The starting design is a 120-residue nanobody modelled against the protein component of ribonuclease P from Zetaproteobacteria.

Target: MNQRFTKSFRLLSKADFAGMRKGRRISYGAIRLVYLDNKLGFSRLGLAVSRKYGNAVQRNRFKRQLRDTFRTGDYHQMSVDVLAIPMQGAEKILHPAHDFQMALGKIQRS

Starting nanobody: EVQLLESGGGEVQPGGSLRLSCAASGFTFSDYYMSWYRQAPGKQREWVSEIDVGGDTAYAESVKGRFTISRDNAKNTLYLQMSSLRAEDTAVYYCAKIAFFNYEVGPDHWGQGTLVTVKP

Co-folded model of the target and the binder:
């Protein structure tokens, strides 16, 4: 039984989002990540999904997919703040969760 | 107040080269991602290239291998070195300051633009 997995996930605050302008970039497919090392012992996720991505339903689905991927994956050991940005519209990103996982893998290997 | 002033545009033959500059003031230049965009006649403004605070770069596929973005933080200046120019590169080129604010990432200030014309 695993009772701990969903509670360790954290979102970037408004102030921490602004600080991401100092972050490094990694991309995979149609997903761009901006990331910064933190000293918290866990990772945090921010999402920048503009109206150019799609309508509200499409944007919320994208956000939910990426949050679920981040929450259930093994990313807290990286101790990074990560901002995810779709670089194409909803109809052109076929596998957003996959692209996100692959991009996160690039951070882990760097 | 944020100011971005592009220069270096002009007329050039196909295969030629130009260097664009963008003088920046009114903000801490080294703290911000900077980008080049362009707008061809009758078309929407499109992204060309971007450089982050650490100097890492990204390019639109149409310009990879021909254009080089760079920055000089001591001079508060962004550059775009354009080589192997083609007719389709004819456009007004814009410097843009990239903001990370209120869960959005994108241009918040633009220059006035500098015209690049590639003629046969």
């Amino acid at each position: 039984m695993n009772q701990r997995f969903t509670k360790s996930f954290r979102l970037l605050s408004k102030a921490d989002f602004a600080g991401m302008r100092k972050g490094r970039r990694i991309s995979y497919g149609a997903i761009r990540l901006v990331y910064l090392d933190n000293k918290l012992g866990f990772s945090r996720l921010g999402l920048a999904v503009s109206r150019k991505y799609g309508n509200a339903v499409q944007r919320n689905r994208f956000k939910r997919q990426l949050r679920d991927t981040f929450r259930t994956g093994d990313y807290h050991q990286m101790s990074v703040d990560v901002l995810a940005i779709p670089m194409q519209g909803a109809e052109k990103i076929l596998h957003p969760a996959h692209d996100f996982q692959m991009a996160l893998g690039k951070i882990q290997r760097s | 107040e944020v100011q971005l002033l592009e220069s270096g545009g002009g007329e050039v033959q196909p295969g030629g080269s130009l260097r664009l500059s963008c003088a920046a003031s009114g903000f801490t230049f080294s703290d911000y991602y900077m980008s080049w965009y362009r707008q061809a006649p009758g078309k929407q403004r499109e992204w060309v290239s971007e450089i982050d605070v650490g100097g890492d770069t990204a390019y639109a596929e149409s310009v990879k291998g021909r254009f080089t973005i760079s920055r000089d933080n001591a001079k508060n200046t962004l550059y775009l070195q354009m080589s192997s120019l083609r007719a389709e590169d004819t456009a007004v080129y814009y410097c843009a300051k990239i903001a990370f604010f209120n869960y959005e990432v994108g241009p918040d200030h633009w220059g006035q633009g500098t015209l690049v014309t590639v003629k046969p």

Numbering runs sequentially along each chain rather than by an antibody scheme. The binder's CDR1 loop gathers around target Arg21, CDR2 meets target Lys22, Arg25 and Arg32, and CDR3 covers a hydrophobic patch around target Phe17. All structures and effects on binding here are computed estimates, not measurements.

Each variant is compared with the parent, the best design so far, and its edits carry forward only if it becomes the new parent. Edited residues always belong to the binder.

## Variant 1

Problem: Imagine Val53→Trp together with Tyr103→Ser. Val53 rests against target Lys22; Tyr103 contacts target Ser13, Lys14 and Phe17 and hydrogen-bonds to the target backbone at Leu12 and Lys14. How does affinity compare?

Solution: Predicted affinity is far lower, and no reliable pose emerges. Added bulk at 53, the lost ring at 103, or both could be responsible.

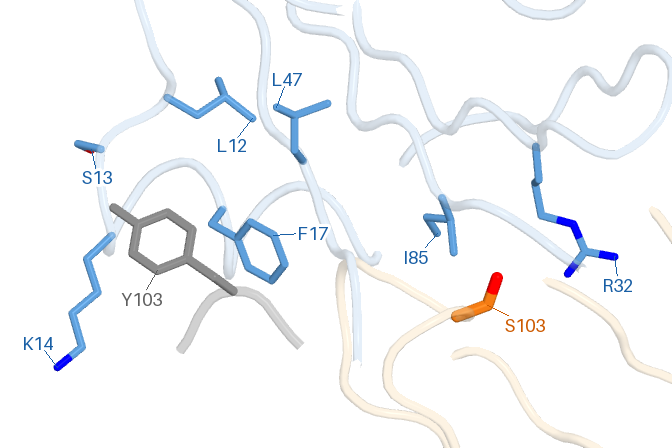
Tyr103→Ser overlaid on the parent's pose, with the old side chain gray, the new orange, and target residues including Lys14 and Phe17 blue. These views use one predicted model apiece and draw its polar contacts as dashes; the description keeps to bonds found in a majority of the models.

## Variant 2

Problem: Does Val53→Gln, at the contact with target Lys22, improve or worsen binding?

Solution: It worsens predicted binding and leaves the pose uncertain. Compact, nonpolar valine may fit the lysine's hydrocarbon stem better than a longer side chain.

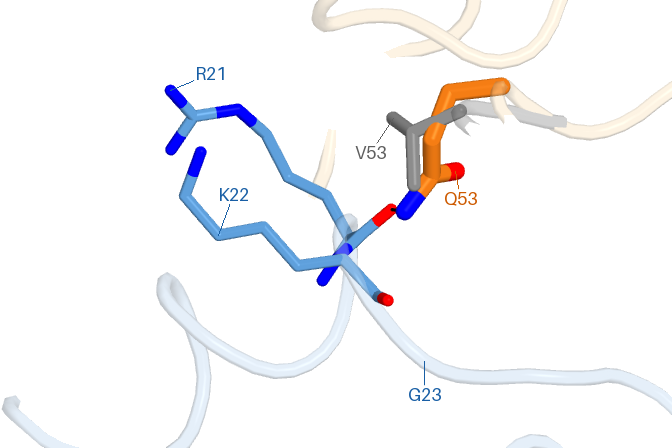
Val53→Gln beside target Arg21, Lys22 and Gly23.

## Variant 3

Problem: Tyr32 lies against target Arg21. Which way does affinity move with Tyr32→Phe?

Solution: Predicted affinity stays about level. Without its hydroxyl, the ring keeps no consistent target contact, suggesting that this interaction contributes little.

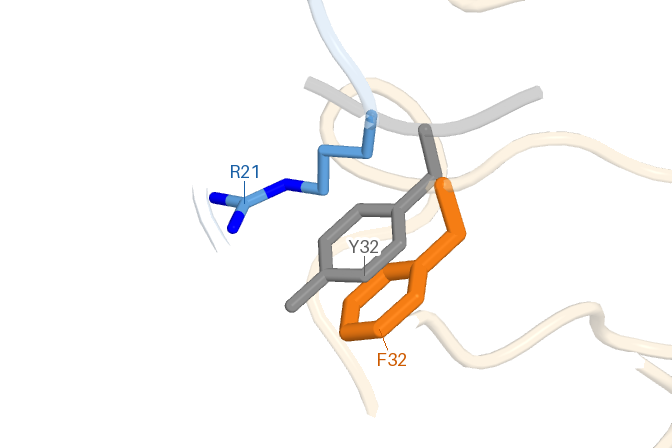
Tyr32→Phe beside target Arg21.

## Variant 4

Problem: Asp31 makes a salt bridge and a backbone hydrogen bond with target Arg21. What does Asp31→Glu do to affinity?

Solution: It leaves computed affinity roughly unchanged. The longer acid loses the hydrogen bond but keeps the salt bridge, which may suffice.

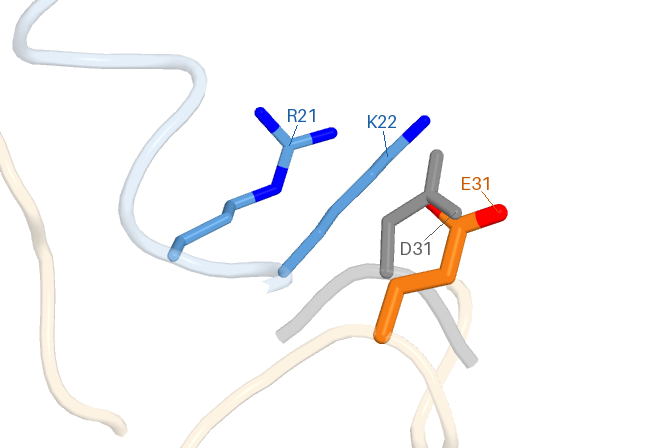
Asp31→Glu near target Arg21 and Lys22.

## Variant 5

Problem: The backbone of Thr57 hydrogen-bonds to target Arg25. How does Thr57→Arg alter recognition?

Solution: Modelled recognition is essentially unchanged. The new arginine only grazes target Arg25, so that hydrogen bond appears dispensable.

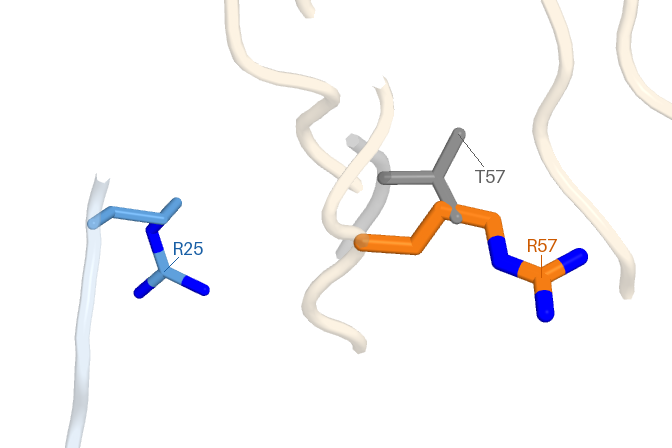
Thr57→Arg beside target Arg25.

## Variant 6

Problem: Ala58 lightly brushes target Arg25 and Arg32. How would a version with Ala58→Lys compare?

Solution: Its predicted affinity is far lower, with no dependable pose. A long, positive side chain probably meets crowding or repulsion beside the two arginines.

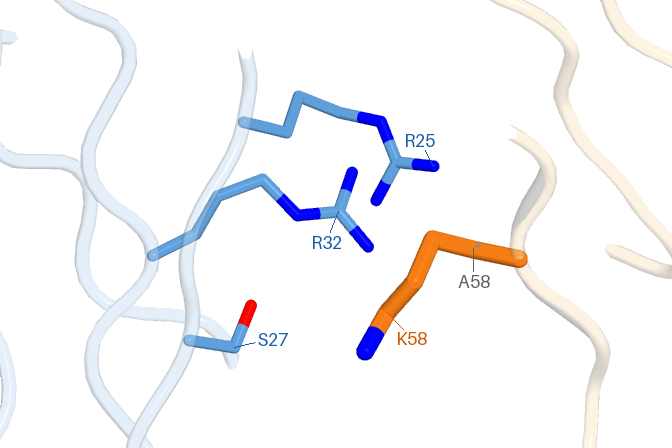
Ala58→Lys overlaid on the parent's pose, near target Arg25, Ser27 and Arg32.

## Variant 7

Problem: Tyr33 leans on target Arg21 and hydrogen-bonds to the backbone of target Gly23. Does Tyr33→Trp help or hurt binding?

Solution: It helps predicted binding, and this variant becomes the parent. Trp33 hydrogen-bonds to the backbone of target Arg21 and contacts target Arg21, Arg25 and Val34, while binder Glu50 gains a salt bridge to target Arg25. The broader indole likely covers more surface while still supplying a hydrogen-bond donor.

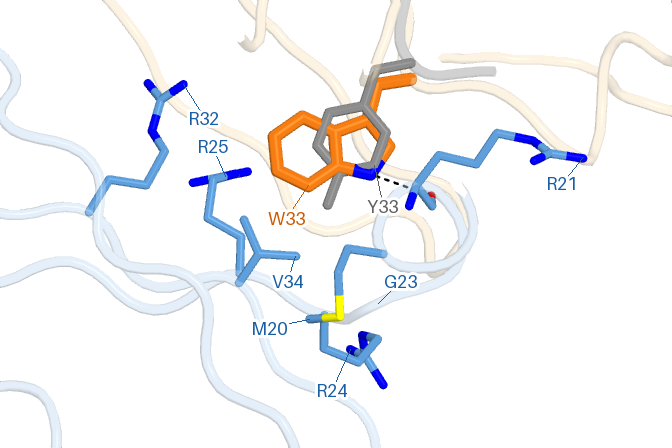
Tyr33→Trp among target Arg21, Gly23, Arg25 and Val34.

## Variant 8

Problem: Asp52 hydrogen-bonds to the backbone of target Arg25, and Asn102 skims target Lys14. Where does affinity go with Asp52→Trp plus Asn102→Val?

Solution: Sharply downward, by prediction, and the binder cannot be placed reliably. Replacing a small acid with a bulky ring beside arginines is a plausible cause, though the edit at 102 may contribute.

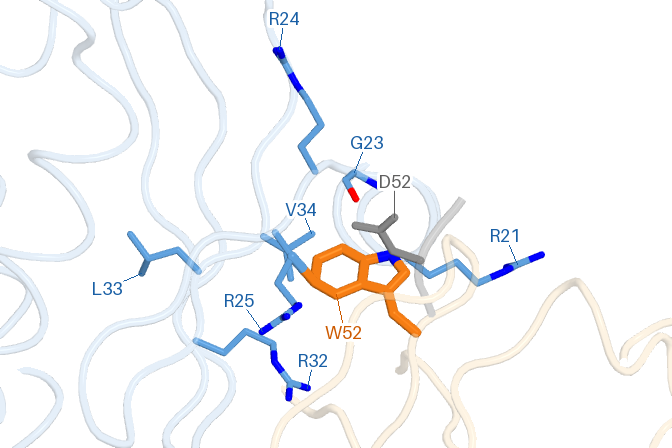
Asp52→Trp near target Arg24, Arg25 and Arg32.

## Variant 9

Problem: Gly54 scarcely reaches target Arg24. What does Gly54→Asn do to affinity?

Solution: It raises predicted affinity greatly, making this the new parent. Asn54 hydrogen-bonds to the target backbone at Lys22 and Gly23, and binder Asp52 gains packing and a salt bridge with target Arg25. The amide probably anchors CDR2 in a way glycine, lacking a side chain, cannot.

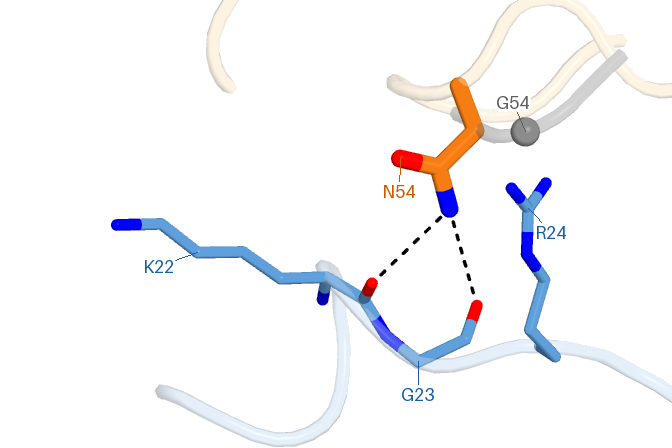
Gly54→Asn beside target Lys22, Gly23 and Arg24.

## Variant 10

Problem: Phe100 nestles among target Phe17, Ala18, Met20, Arg21 and Leu83. How does Phe100→Ile affect recognition?

Solution: Predicted recognition becomes much worse. Ile100 retains only target Phe17 and Arg21, and binder Asp56 loses a salt bridge to target Arg24. The smaller, branched side chain apparently cannot fill the ring's space.

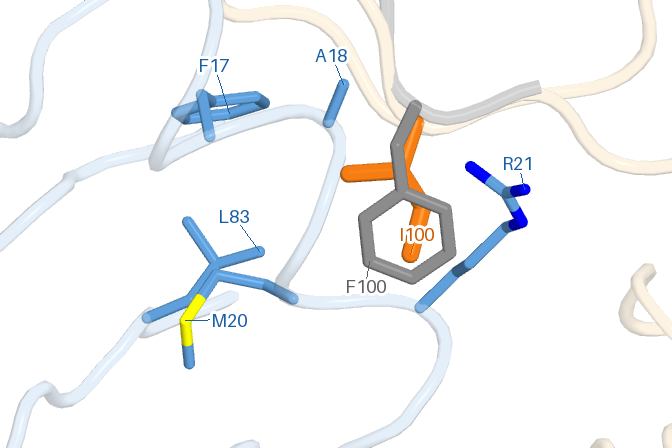
Phe100→Ile among target Phe17, Met20, Arg21 and Leu83.

## Variant 11

Problem: Val105 touches target Phe17, Ala48 and Ile85. If the only edit is Val105→Ile, how does affinity compare?

Solution: Expected affinity is comparable. Ile105 trades target Phe17 for Leu83 and keeps the other contacts, seemingly an even hydrophobic exchange.

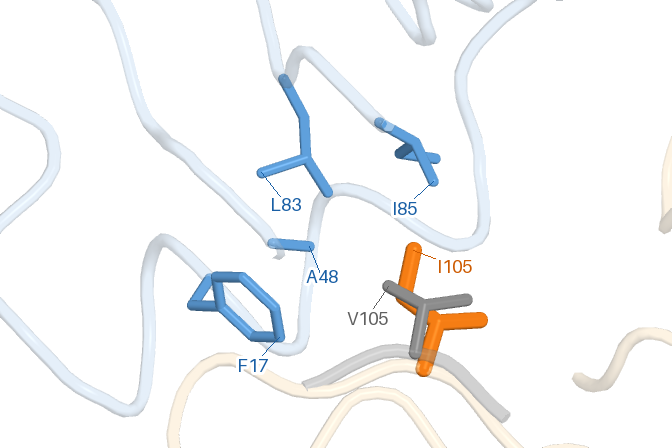
Val105→Ile near target Phe17, Ala48, Leu83 and Ile85.

## Variant 12

Problem: Glu104 makes glancing contact with target Phe17 and Ala48. Does Glu104→Tyr improve or worsen binding?

Solution: Neither; the prediction is neutral. The tyrosine merely brushes target Phe17, so its ring probably buries little surface.

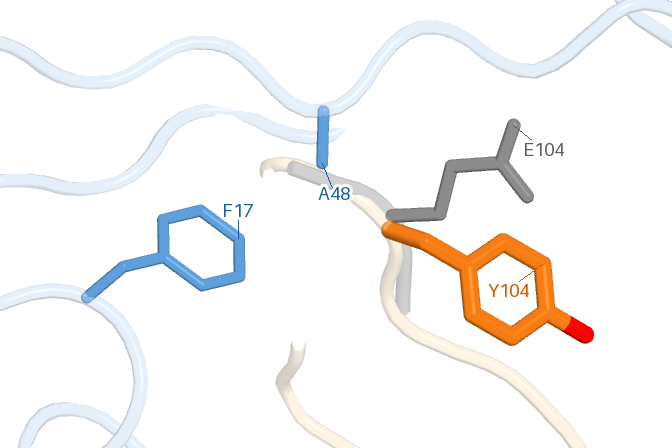
Glu104→Tyr near target Phe17 and Ala48.

## Variant 13

Problem: In this parent, Phe101 grazes target Phe17 and Tyr103 rests against it. Which way does affinity move with Phe101→Ala plus Tyr103→Trp?

Solution: Predicted affinity moves upward, and both edits enter the parent. Ala101 remains peripheral, Trp103 spreads across target Leu12, Ser13, Lys14 and Phe17, and binder Glu104 gains contact with target Ser50. The larger ring is a plausible explanation, but neither edit is tested alone.

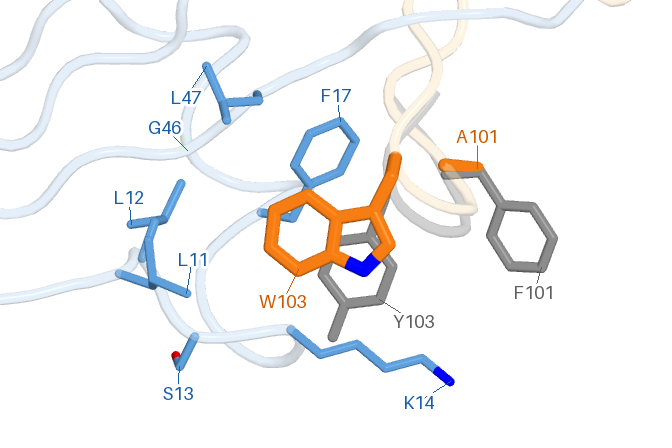
Tyr103→Trp and Phe101→Ala near target Leu12, Ser13, Lys14 and Phe17.

## Variant 14

Problem: Asn102 now just reaches target Phe17. What does Asn102→Asp do to affinity?

Solution: It leaves predicted affinity about the same. The similarly sized aspartate keeps that faint contact, and its charge appears to find no partner.

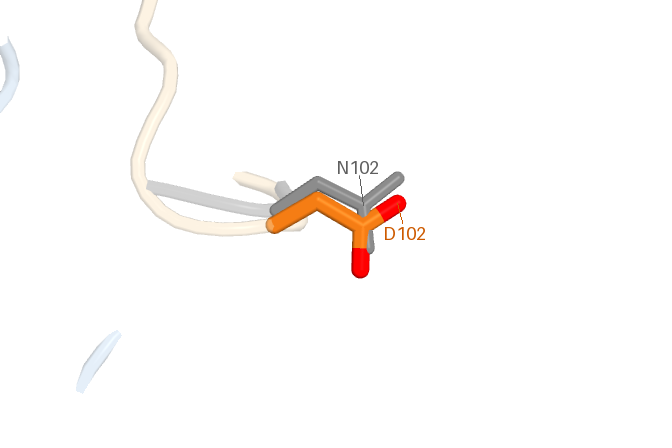
Asn102→Asp, with no target residue close enough to draw.

## Variant 15

Problem: Asp52 packs against target Arg25 and forms a salt bridge with it; Trp103 covers target Leu12 through Lys14 and Phe17. How do Asp52→His and Trp103→Tyr together alter recognition?

Solution: Modelled recognition worsens. His52 only skims target Gly23 and Arg25, and binder Asn54 and Asp56 lose their hydrogen bonds to the target. Tyr103 keeps just target Phe17, which binder Val105 now also contacts. Lost charge pairing and reduced ring coverage may both matter.

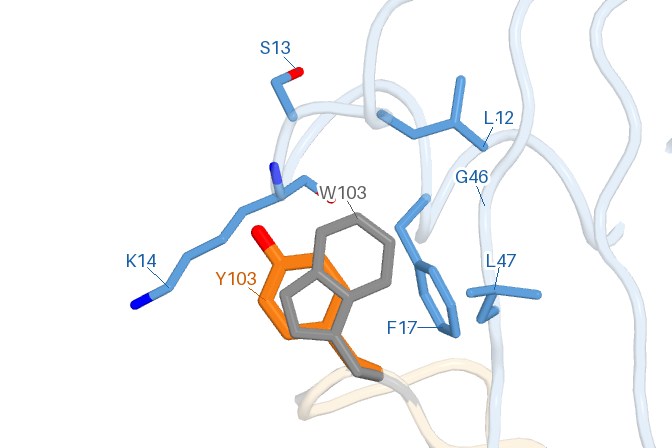
Trp103→Tyr near target Leu12, Ser13, Lys14 and Phe17.

## Variant 16

Problem: Imagine Asn102→Leu, again at the faint contact with target Phe17. How does affinity compare?

Solution: Computed affinity is lower. Leu102 hardly engages target Lys14 and Phe17, while binder Phe100 loses contact with target Ala18. The loop may shift, but these small changes do not clearly explain the result.

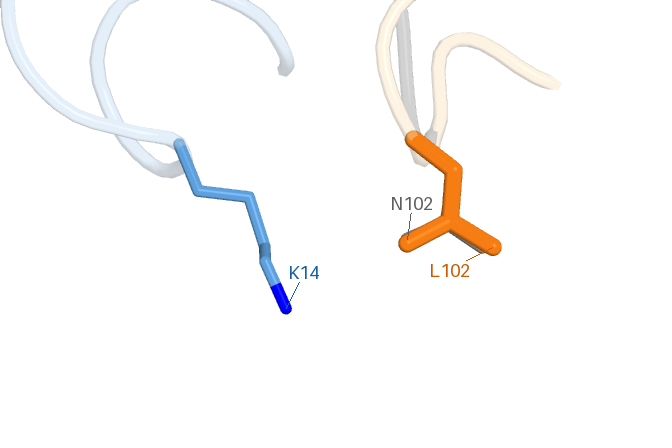
Asn102→Leu near target Lys14.

## Variant 17

Problem: Phe100 sits among target Phe17, Ala18, Met20, Arg21 and Leu83, while Trp103 spans target Leu12 through Lys14 and Phe17. Does Phe100→Tyr plus Trp103→Tyr improve or worsen binding?

Solution: It greatly worsens predicted binding. Tyr100 keeps the same neighbours, but Tyr103 holds only target Phe17. Binder Val105 gains contact with that residue, and binder Asp52 loses packing against target Arg25. Burying a hydroxyl at 100 may compound the smaller ring at 103, though their effects cannot be separated.

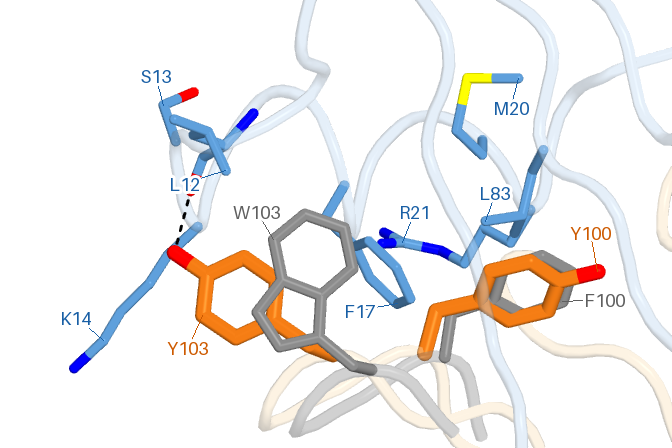
Phe100→Tyr and Trp103→Tyr near target Lys14, Phe17, Met20 and Leu83.

## What the target wants

The best design is variant 13, carrying Tyr33→Trp, Gly54→Asn, Phe101→Ala and Tyr103→Trp. It is predicted to bind far better than the start, with a confidently modelled interface.

Final nanobody: EVQLLESGGGEVQPGGSLRLSCAASGFTFSDYWMSWYRQAPGKQREWVSEIDVNGDTAYAESVKGRFTISRDNAKNTLYLQMSSLRAEDTAVYYCAKIAFANWEVGPDHWGQGTLVTVKP

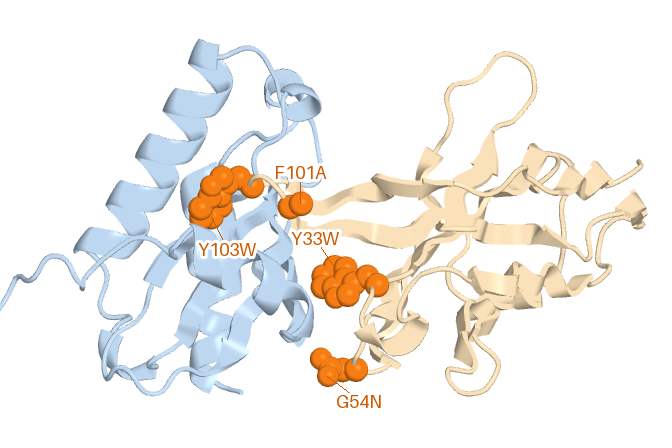
The final complex, with the target pale blue, the binder pale orange, and side chains that differ from the start as orange spheres.

Along the target's basic stretch from Arg21 to Arg25, the predictions favor a binder with tryptophan at 33, compact valine at 53 and a backbone-bonding asparagine at 54. Acids at binder positions 50 and 52 complement the nearby arginines. Around target Phe17, they favor phenylalanine at binder position 100 and probably tryptophan at 103, accompanied by alanine at 101.

Binder positions 31, 32, 57, 104 and 105 tolerate the edits tried, while 102 does better with asparagine or aspartate than leucine. The predictions argue against lysine at 58, glutamine at 53 and isoleucine at 100. With less certainty, because the edits are paired, they also discourage replacing the acid at 52, adding a hydroxyl at 100 or shrinking the ring at 103.